The starting design is a nanobody of 115 residues, modelled with all three CDR loops against its target, a RusA family crossover junction endodeoxyribonuclease from Caulobacteraceae.

Starting design: EVQLVESGGGLVQTGDSLRLSCAASGSALSILPVAWFRQAPGKQRELVARVRFQRPPKYADFAKVRFTISRDTAKQTVYLQMSSLRPEDTAVYYCAVPFGLSTYWGQGTQVTVSS

Target: MTTTTSKSANALSAVLPFDPVPSPRPRVAVRGKFPTVYMPTDYMDWKKAVAAYVQDAGLSAPEGLFEAPVALDLVCHVERPKTSKLLYPKPDADNYAKSVMDAFNDSGRLWKDDCQVHDLRVRKRWAEGEPGVSFTLTYET

Here is the predicted structure of the unmutated complex.
Amino acid sequence: MTTTTSKSANALSAVLPFDPVPSPRPRVAVRGKFPTVYMPTDYMDWKKAVAAYVQDAGLSAPEGLFEAPVALDLVCHVERPKTSKLLYPKPDADNYAKSVMDAFNDSGRLWKDDCQVHDLRVRKRWAEGEPGVSFTLTYET
Amino acid sequence: EVQLVESGGGLVQTGDSLRLSCAASGSALSILPVAWFRQAPGKQRELVARVRFQRPPKYADFAKVRFTISRDTAKQTVYLQMSSLRPEDTAVYYCAVPFGLSTYWGQGTQVTVSS
Repeated sequence: MTTTTSKSANALSAVLPFDPVPSPRPRVAVRGKFPTVYMPTDYMDWKKAVAAYVQDAGLSAPEGLFEAPVALDLVCHVERPKTSKLLYPKPDADNYAKSVMDAFNDSGRLWKDDCQVHDLRVRKRWAEGEPGVSFTLTYET
Repeated sequence: EVQLVESGGGLVQTGDSLRLSCAASGSALSILPVAWFRQAPGKQRELVARVRFQRPPKYADFAKVRFTISRDTAKQTVYLQMSSLRPEDTAVYYCAVPFGLSTYWGQGTQVTVSS
């Protein structure tokens, strides 16, 4: 039997129903004598939306494991442009991982701080169905 | 938790237009994907259209020209504007939202197109 979402004593598997977004390059603006580093608005909105989804969907670390070391396994299902001949999505896989980890960090539900992630696997592929991010978090007990 | 209520269905003639509404209570529809599906008697449920966060809507091939999906976040409502209706569009129309571990479905609204 295959499920799209599962939970065990120390693991959580689910799908983020958002098109994957790679972490963009920071932008720089100068105000007075000092430059200011910031991220694009559409990326910040995406991150907020994903963090809110984690909270609203009740996705959280298992009881007692919020500060435990955690492994994160991601699959980014990216919508294929109609004319693309690439065998894989063009944006770098690590940028997809960074965006998801940033959103998970902002959610405040899955871990205390992303430094707890001691094992990270990210894959990207063309979506065969709906775009999204499949993930599994595995907490050390 | 999401509760969905479809409305706007009815009996119309070939060539008419209808606008279906999918109203949500509870969670906001501003960020979640929302899809319209339809199911004709004896047939499998099929996708009609989907709105997505920060992406253009997606349409089934039969819907691309004649149907338009839109979202009003202030009213927590998603619309399906159907134009140039044909007898083969006769079906129960459902809206659906993925949330948490489940997909939430409305009760459906009947659309009947007479020739």

The binder's CDR1 and CDR3 lie mainly against a helical stretch of the target that includes Ala49, Tyr53 and Asp56. CDR2 reaches both that stretch and the target's loops, where it meets the acidic Asp19, Glu79 and Glu130. Numbering is sequential along each chain, with no antibody scheme. Every structure and every gain or loss in binding here is computed, and none is measured. Each step changes the baseline, the best design so far.

## Step 1: Ile31Leu and Phe99Tyr

The binder's Ile31 packs on target Phe18 and Ala49, and its Phe99 on target Tyr53, Asp56 and Ala57. After Ile31Leu and Phe99Tyr, does it bind more or less avidly?

Less avidly, the prediction says. Leu31 keeps only Ala49. Tyr99 packs on Asp56 and hydrogen-bonds to its backbone, but leaves Tyr53 and Ala57. One new bond probably cannot repay the lost packing.

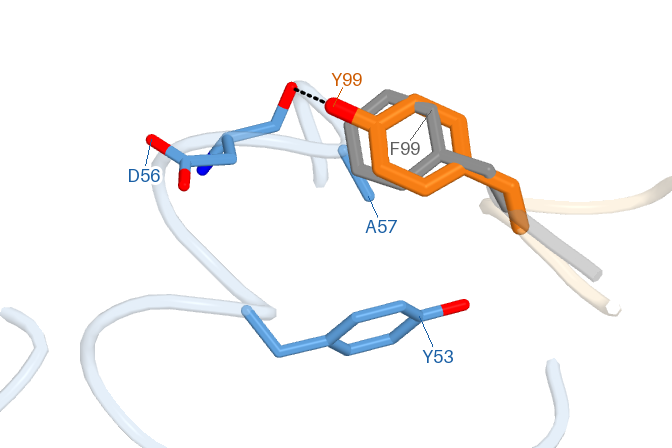
Phe99Tyr beside target Tyr53, Asp56 and Ala57, with the old side chain gray, the new one orange and the target's residues blue. These views use one predicted model apiece and draw its polar contacts as dashes; the text goes by what most predictions agree on, which may be fewer bonds.

## Step 2: Ile31Tyr and Arg52Lys

Ile31 is back in place, and the binder's Arg52 forms salt bridges with target Asp19 and Glu79. How should the Ile31Tyr, Arg52Lys variant rank against the baseline?

Above it in predicted binding, so both changes are carried forward. Tyr31 keeps Phe18 and Ala49, adds target Ala52 and Tyr53, and hydrogen-bonds to Asp56. Its ring seems to span more of the helix while its hydroxyl finds a partner. Lys52 bridges Asp19 and Glu130, packs on Phe18 and bonds to the Pro131 backbone, while binder Arg55 picks up Glu79. Either change could be responsible.

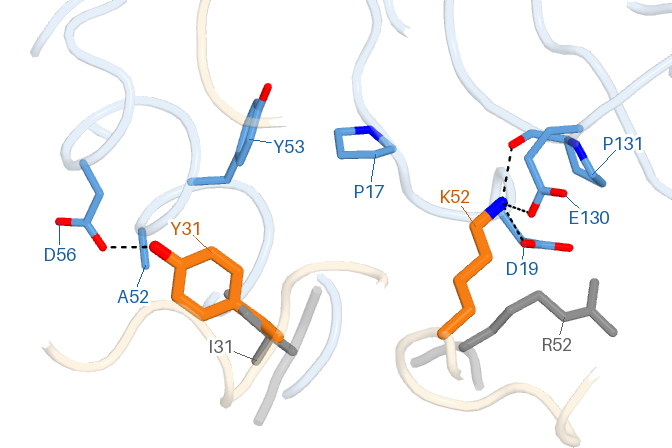
Arg52Lys and Ile31Tyr with target Pro17, Asp19, Ala52, Tyr53, Asp56, Glu130 and Pro131.

## Step 3: Lys52Trp and Leu101Thr

The binder's Lys52 sits between target Asp19 and Glu130, and its Leu101 rests on target Thr5. Do Lys52Trp and Leu101Thr make it less effective?

Yes, far less, as modelled. Trp52 only packs on Glu130, Thr101 finds no steady partner, and binder Gly100 loses a backbone bond to Thr5. A neutral ring cannot form salt bridges, which likely matters among these acids.

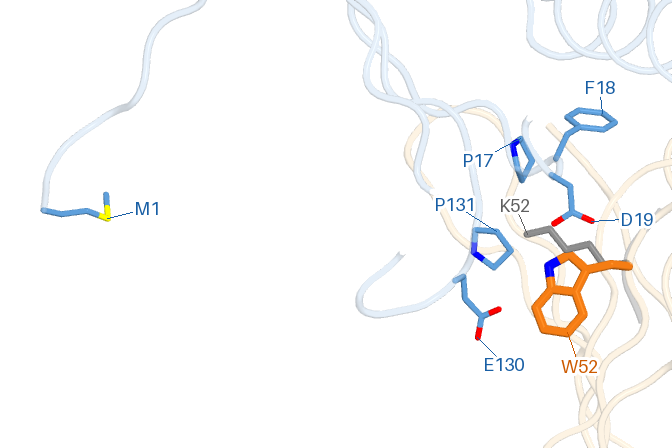
Lys52Trp with target Met1, Pro17, Phe18, Asp19, Glu130 and Pro131.

## Step 4: Phe53Ile and Leu101Met

The binder's Phe53 nestles among target Phe18, Asp45, Trp46 and Ala49, while Leu101 touches Thr5. Would you expect Phe53Ile and Leu101Met to give a better or a worse binder?

A much worse one is predicted. Met101 still reaches Thr5, but Ile53 holds only Phe18 and Trp46, and Lys52 lets go of Phe18 and Pro131. A short, branched side chain may fill this aromatic site too poorly.

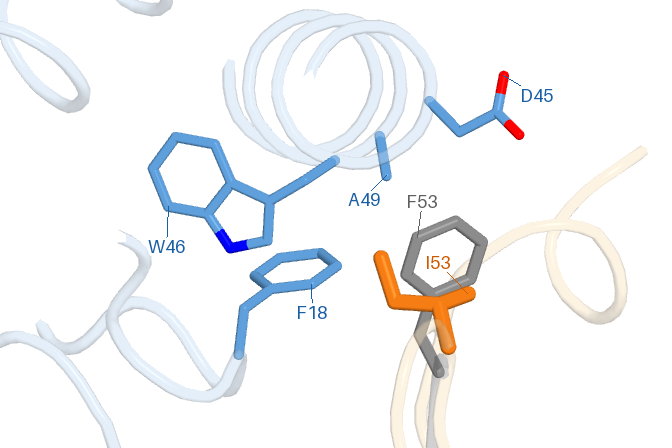
Phe53Ile with target Phe18, Asp45, Trp46 and Ala49.

## Step 5: Arg50Ala and Phe53Trp

The binder's Arg50 pairs with target Glu130, and Phe53 occupies the site by Phe18 and Trp46. With Arg50Ala and Phe53Trp, does the variant bind less well than the baseline?

Yes, far less well in the calculation. No reliable pose emerges, so contacts cannot explain the result. Lost charge and an oversized ring are both plausible causes.

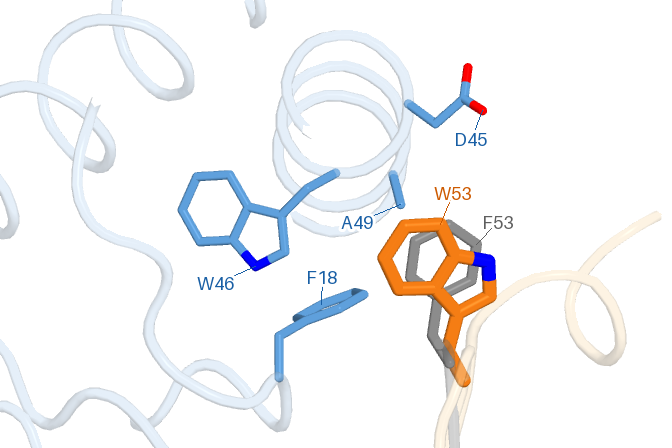
Phe53Trp with target Phe18, Asp45, Trp46 and Ala49.

## Step 6: Tyr31Ile and Arg55His

The binder's Tyr31 lies along the target helix, and its Arg55 bridges target Asp19 and Glu79. Are Tyr31Ile and Arg55His tolerated without loss of affinity?

No, predicted affinity falls sharply, and the binder's placement becomes uncertain. Isoleucine has no hydroxyl for Asp56 and histidine is mostly uncharged, but these are only chemical guesses at the cause.

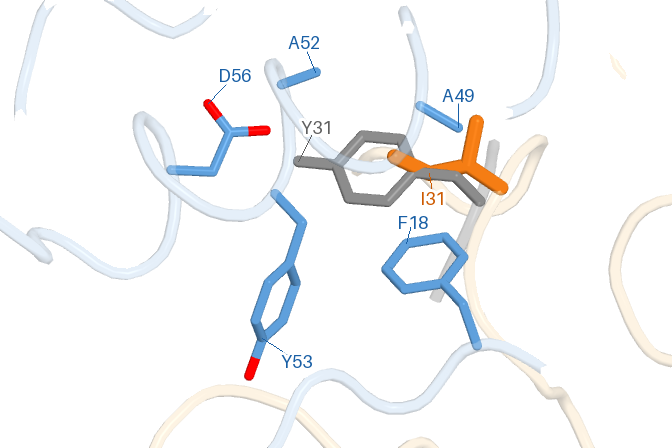
Tyr31Ile with target Phe18, Ala49, Ala52, Tyr53 and Asp56.

## Step 7: Tyr31Gly and Leu101Thr

The binder's Tyr31 reaches from target Phe18 to Asp56, and Leu101 meets Thr5. Does the binder hold more or less avidly after Tyr31Gly and Leu101Thr?

Far less avidly, the model suggests. Thr101 keeps Thr5 this time, but Gly31 only grazes Phe18, and binder Phe99 loses target Tyr53. Removing the ring probably leaves the helix poorly covered.

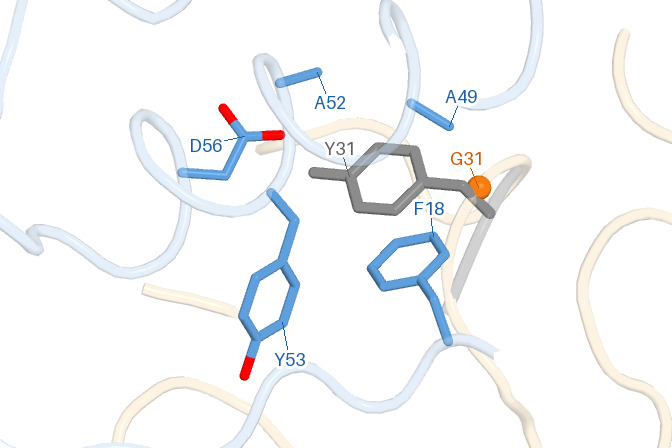
Tyr31Gly with target Phe18, Ala49, Ala52, Tyr53 and Asp56.

## Step 8: Pro33Ala and Gly100Glu

The binder's Pro33 packs on target Pro17, and the backbone of its Gly100 bonds to target Thr5 and Tyr53. Where does the Pro33Ala, Gly100Glu variant rank?

Far below the baseline in computed binding. Ala33 has no lasting contact, Glu100 merely brushes Tyr53 and Ala57, and Lys52 and Arg55 lose some contacts too. Proline's rigidity and glycine's small size may both help seat the loops.

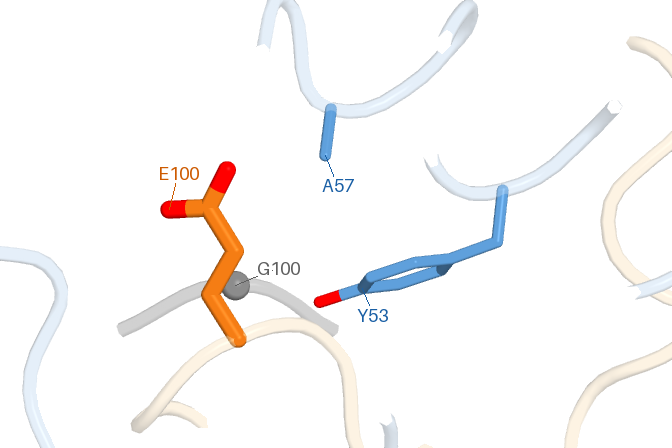
Gly100Glu with target Tyr53 and Ala57, the old binder laid onto the new pose.

## Step 9: Tyr31Ile and Lys52His

The binder's Tyr31 bonds to target Asp56, and Lys52 bridges Asp19 and Glu130. Do Tyr31Ile and Lys52His render it less effective?

Yes, by a wide predicted margin. Ile31 packs on target Phe18, Ala49 and Tyr53 but misses Ala52 and Asp56, and His52 scarcely reaches Asp19. Histidine is probably too short and too weakly charged to replace lysine.

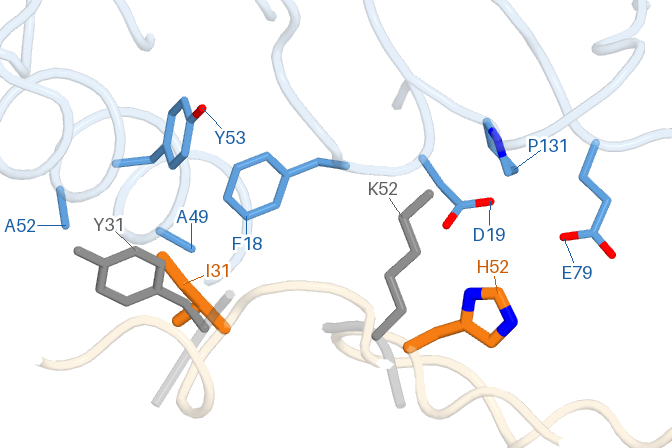
Tyr31Ile and Lys52His with target Phe18, Asp19, Ala49, Ala52, Tyr53, Glu79 and Pro131.

## Step 10: Arg50Ser and Phe53Tyr

The binder's Arg50 holds target Glu130, and Phe53 counts target Trp46 among its neighbours. Do Arg50Ser and Phe53Tyr make a better or a worse binder?

A far worse one, by prediction. Ser50 has no stable contact. The binder's new Tyr53 bonds to the Asp45 backbone but loses Trp46, and Lys52 comes off Phe18. The new bond seems a poor trade for a salt bridge and aromatic packing.

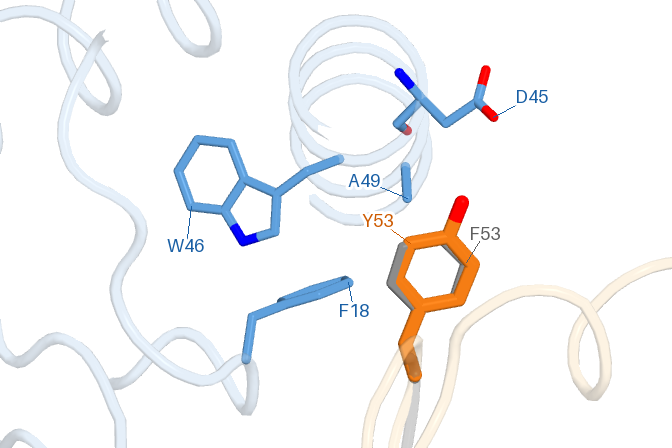
Phe53Tyr with target Phe18, Asp45, Trp46 and Ala49.

## Step 11: Lys52Ser and Gln54Leu

The binder's Lys52 pairs with two target acids, and its Gln54 bonds to the backbone of target Asp42. Does the Lys52Ser, Gln54Leu variant bind less well?

Yes, modelled binding is weaker. Ser52 hardly touches Asp19, and Arg55 loses Glu79. Leu54 now packs on target Trp46 and binder Pro98 on target Pro17, which may partly cushion the missing salt bridges.

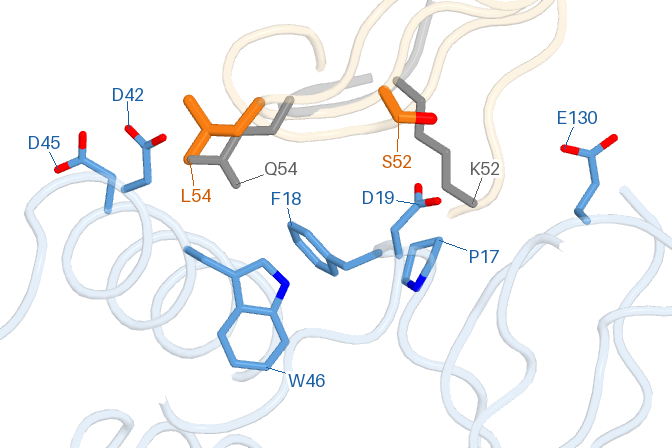
Lys52Ser and Gln54Leu with target Pro17, Phe18, Asp19, Asp42, Asp45, Trp46 and Glu130.

## Step 12: Tyr31Gly and Phe53Arg

The binder's Tyr31 and Phe53 both pack on target Phe18 and Ala49. Can it take Tyr31Gly and Phe53Arg without losing affinity?

No, the expected loss is large. There is no trustworthy pose to inspect, though removing both rings plausibly strips the interface of its main hydrophobic packing.

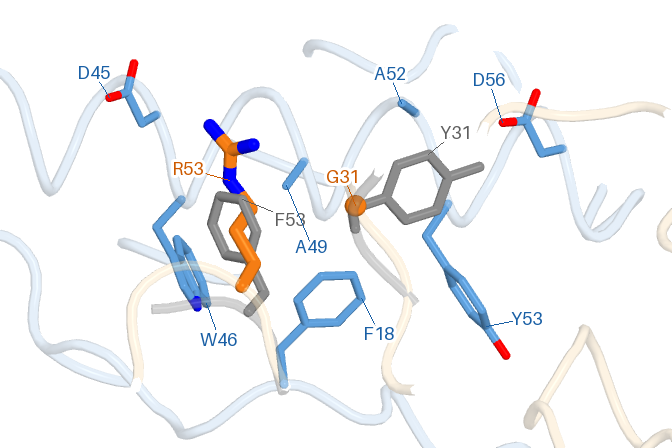
Phe53Arg and Tyr31Gly with target Phe18, Asp45, Trp46, Ala49, Ala52, Tyr53 and Asp56.

## Step 13: Phe53Trp and Phe99Ile

The binder's Phe53 sits by target Trp46, and Phe99 covers target Tyr53, Asp56 and Ala57. Is binding more or less avid after Phe53Trp and Phe99Ile?

Much less avid, it is predicted. As in the earlier variant carrying Trp53, the binder finds no convincing position. Tryptophan may be too bulky here, but a second change clouds both cases.

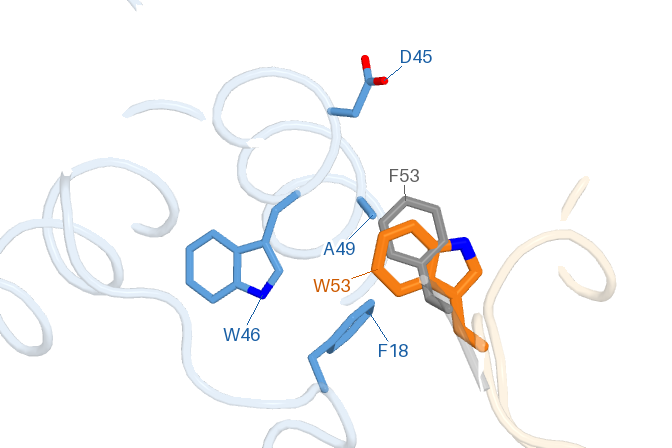
Phe53Trp with target Phe18, Asp45, Trp46 and Ala49.

## Step 14: Gln54Arg and Thr103Glu

The binder's Gln54 bonds to the target's Asp42 backbone, while Thr103 has no regular partner. How does the Gln54Arg, Thr103Glu variant compare with the baseline?

It ranks below in predicted binding. Arg54 gains salt bridges to Asp42 and Asp45, and Glu103 grazes target Thr3. Meanwhile binder Phe99 leaves the helix for target Thr3, Pro17 and Glu130. That displacement may cost more than the new charge pairs return.

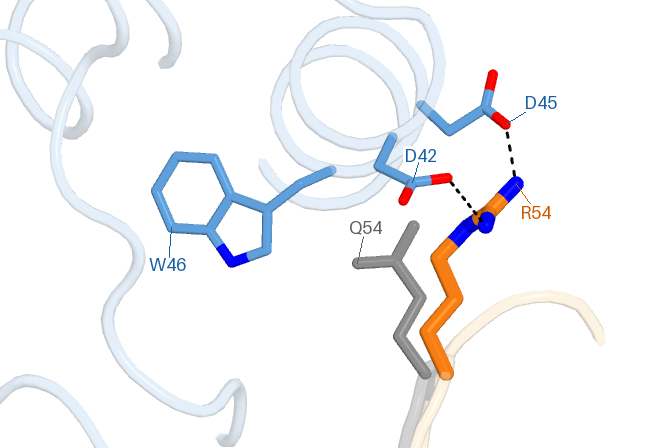
Gln54Arg with target Asp42, Asp45 and Trp46.

## Step 15: Lys52Arg and Leu101Ala

The binder's Lys52 bridges target Asp19 and Glu130, and Leu101 packs on target Thr5. Do Lys52Arg and Leu101Ala make it less effective?

No, it is predicted to be more effective, and this variant becomes the baseline. Arg52 bridges Asp19 and Glu79 and packs on Pro131, while Ala101 still reaches Thr5. Arginine's broad charged tip may suit these acids, and leucine's bulk appears unnecessary, though the two effects cannot be separated. The return to arginine suggests that Tyr31 drove the gain in step 2.

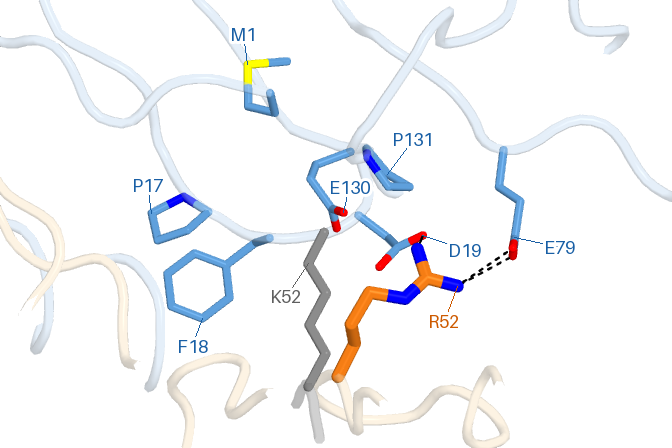
Lys52Arg with target Met1, Pro17, Phe18, Asp19, Glu79, Glu130 and Pro131.

## Step 16: Arg55His and Phe99Asn

The binder's Arg55 now bridges only target Asp19, and Phe99 lies on the helix. Is the binder better or worse with Arg55His and Phe99Asn?

Far worse, as computed. His55 touches Asp19 without a salt bridge, and Asn99 offers just a hydrogen bond to target Tyr53. Binder Gly100 loses its own bond there, Phe53 loses Trp46, and Arg52 loses Pro131. Giving up a charge and a ring seems to loosen the wider interface.

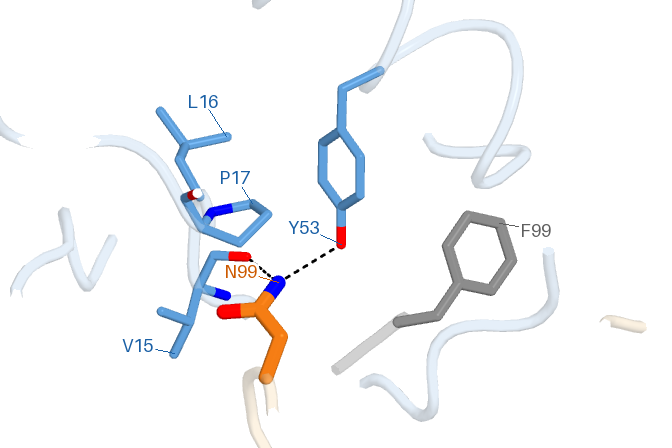
Phe99Asn with target Val15, Leu16, Pro17 and Tyr53, the old binder laid onto the new pose.

## Step 17: Tyr31Gly and Ala101Thr

The binder's Tyr31 spans the target helix, and Ala101 touches target Thr5. Does the Tyr31Gly, Ala101Thr variant bind less well than the baseline?

Yes, far less well in the model. The pose shifts, leaving Gly31 barely against target Phe18 and Thr101 skimming target Ser13 and Ala14. The missing tyrosine likely removes an anchor, although threonine may contribute.

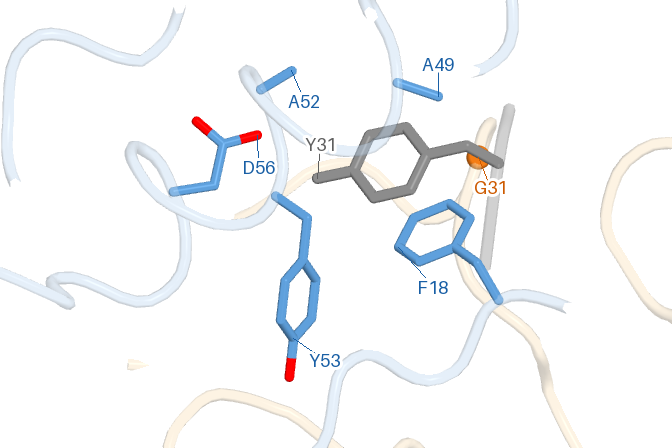
Tyr31Gly with target Phe18, Ala49, Ala52, Tyr53 and Asp56.

## What this target wants

The best design comes from step 15 and differs from the start only by Ile31Tyr and Leu101Ala. Its predicted binding is far better than the start's, and its interface is modelled with confidence.

Final design: EVQLVESGGGLVQTGDSLRLSCAASGSALSYLPVAWFRQAPGKQRELVARVRFQRPPKYADFAKVRFTISRDTAKQTVYLQMSSLRPEDTAVYYCAVPFGASTYWGQGTQVTVSS

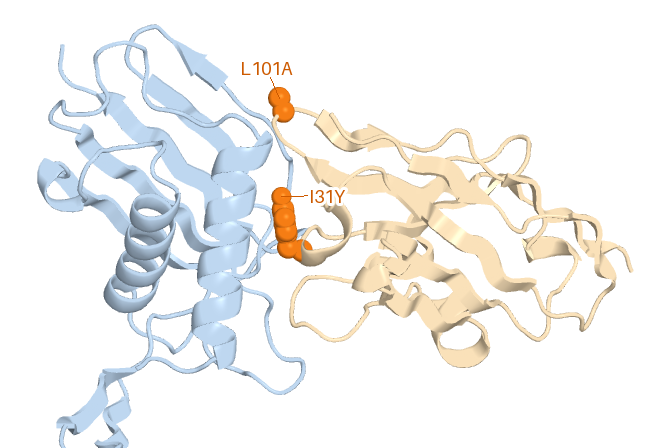
The whole final complex, with the target pale blue, the binder pale orange and the side chains that differ from the start as orange spheres.

Because changes came in pairs, each preference is an inference. The predictions favor three rings on the binder: Tyr31 covering the helix and bonding to target Asp56, Phe53 beside target Phe18 and Trp46, and Phe99 over target Tyr53 and Ala57. They also favor long, positive side chains at binder positions 50, 52 and 55, facing target Asp19, Glu79 and Glu130, with arginine at all three in the best design. Around these, they favor keeping the binder's Pro33, Gln54 and Gly100, with a small alanine sufficient at 101.

What to avoid, on these predictions, is shrinking binder position 31, replacing either phenylalanine even with another aromatic, neutralizing the CDR2 charges, or putting a large acidic side chain at 100. New hydrogen bonds and salt bridges appear to be a poor bargain when they come at the cost of aromatic packing.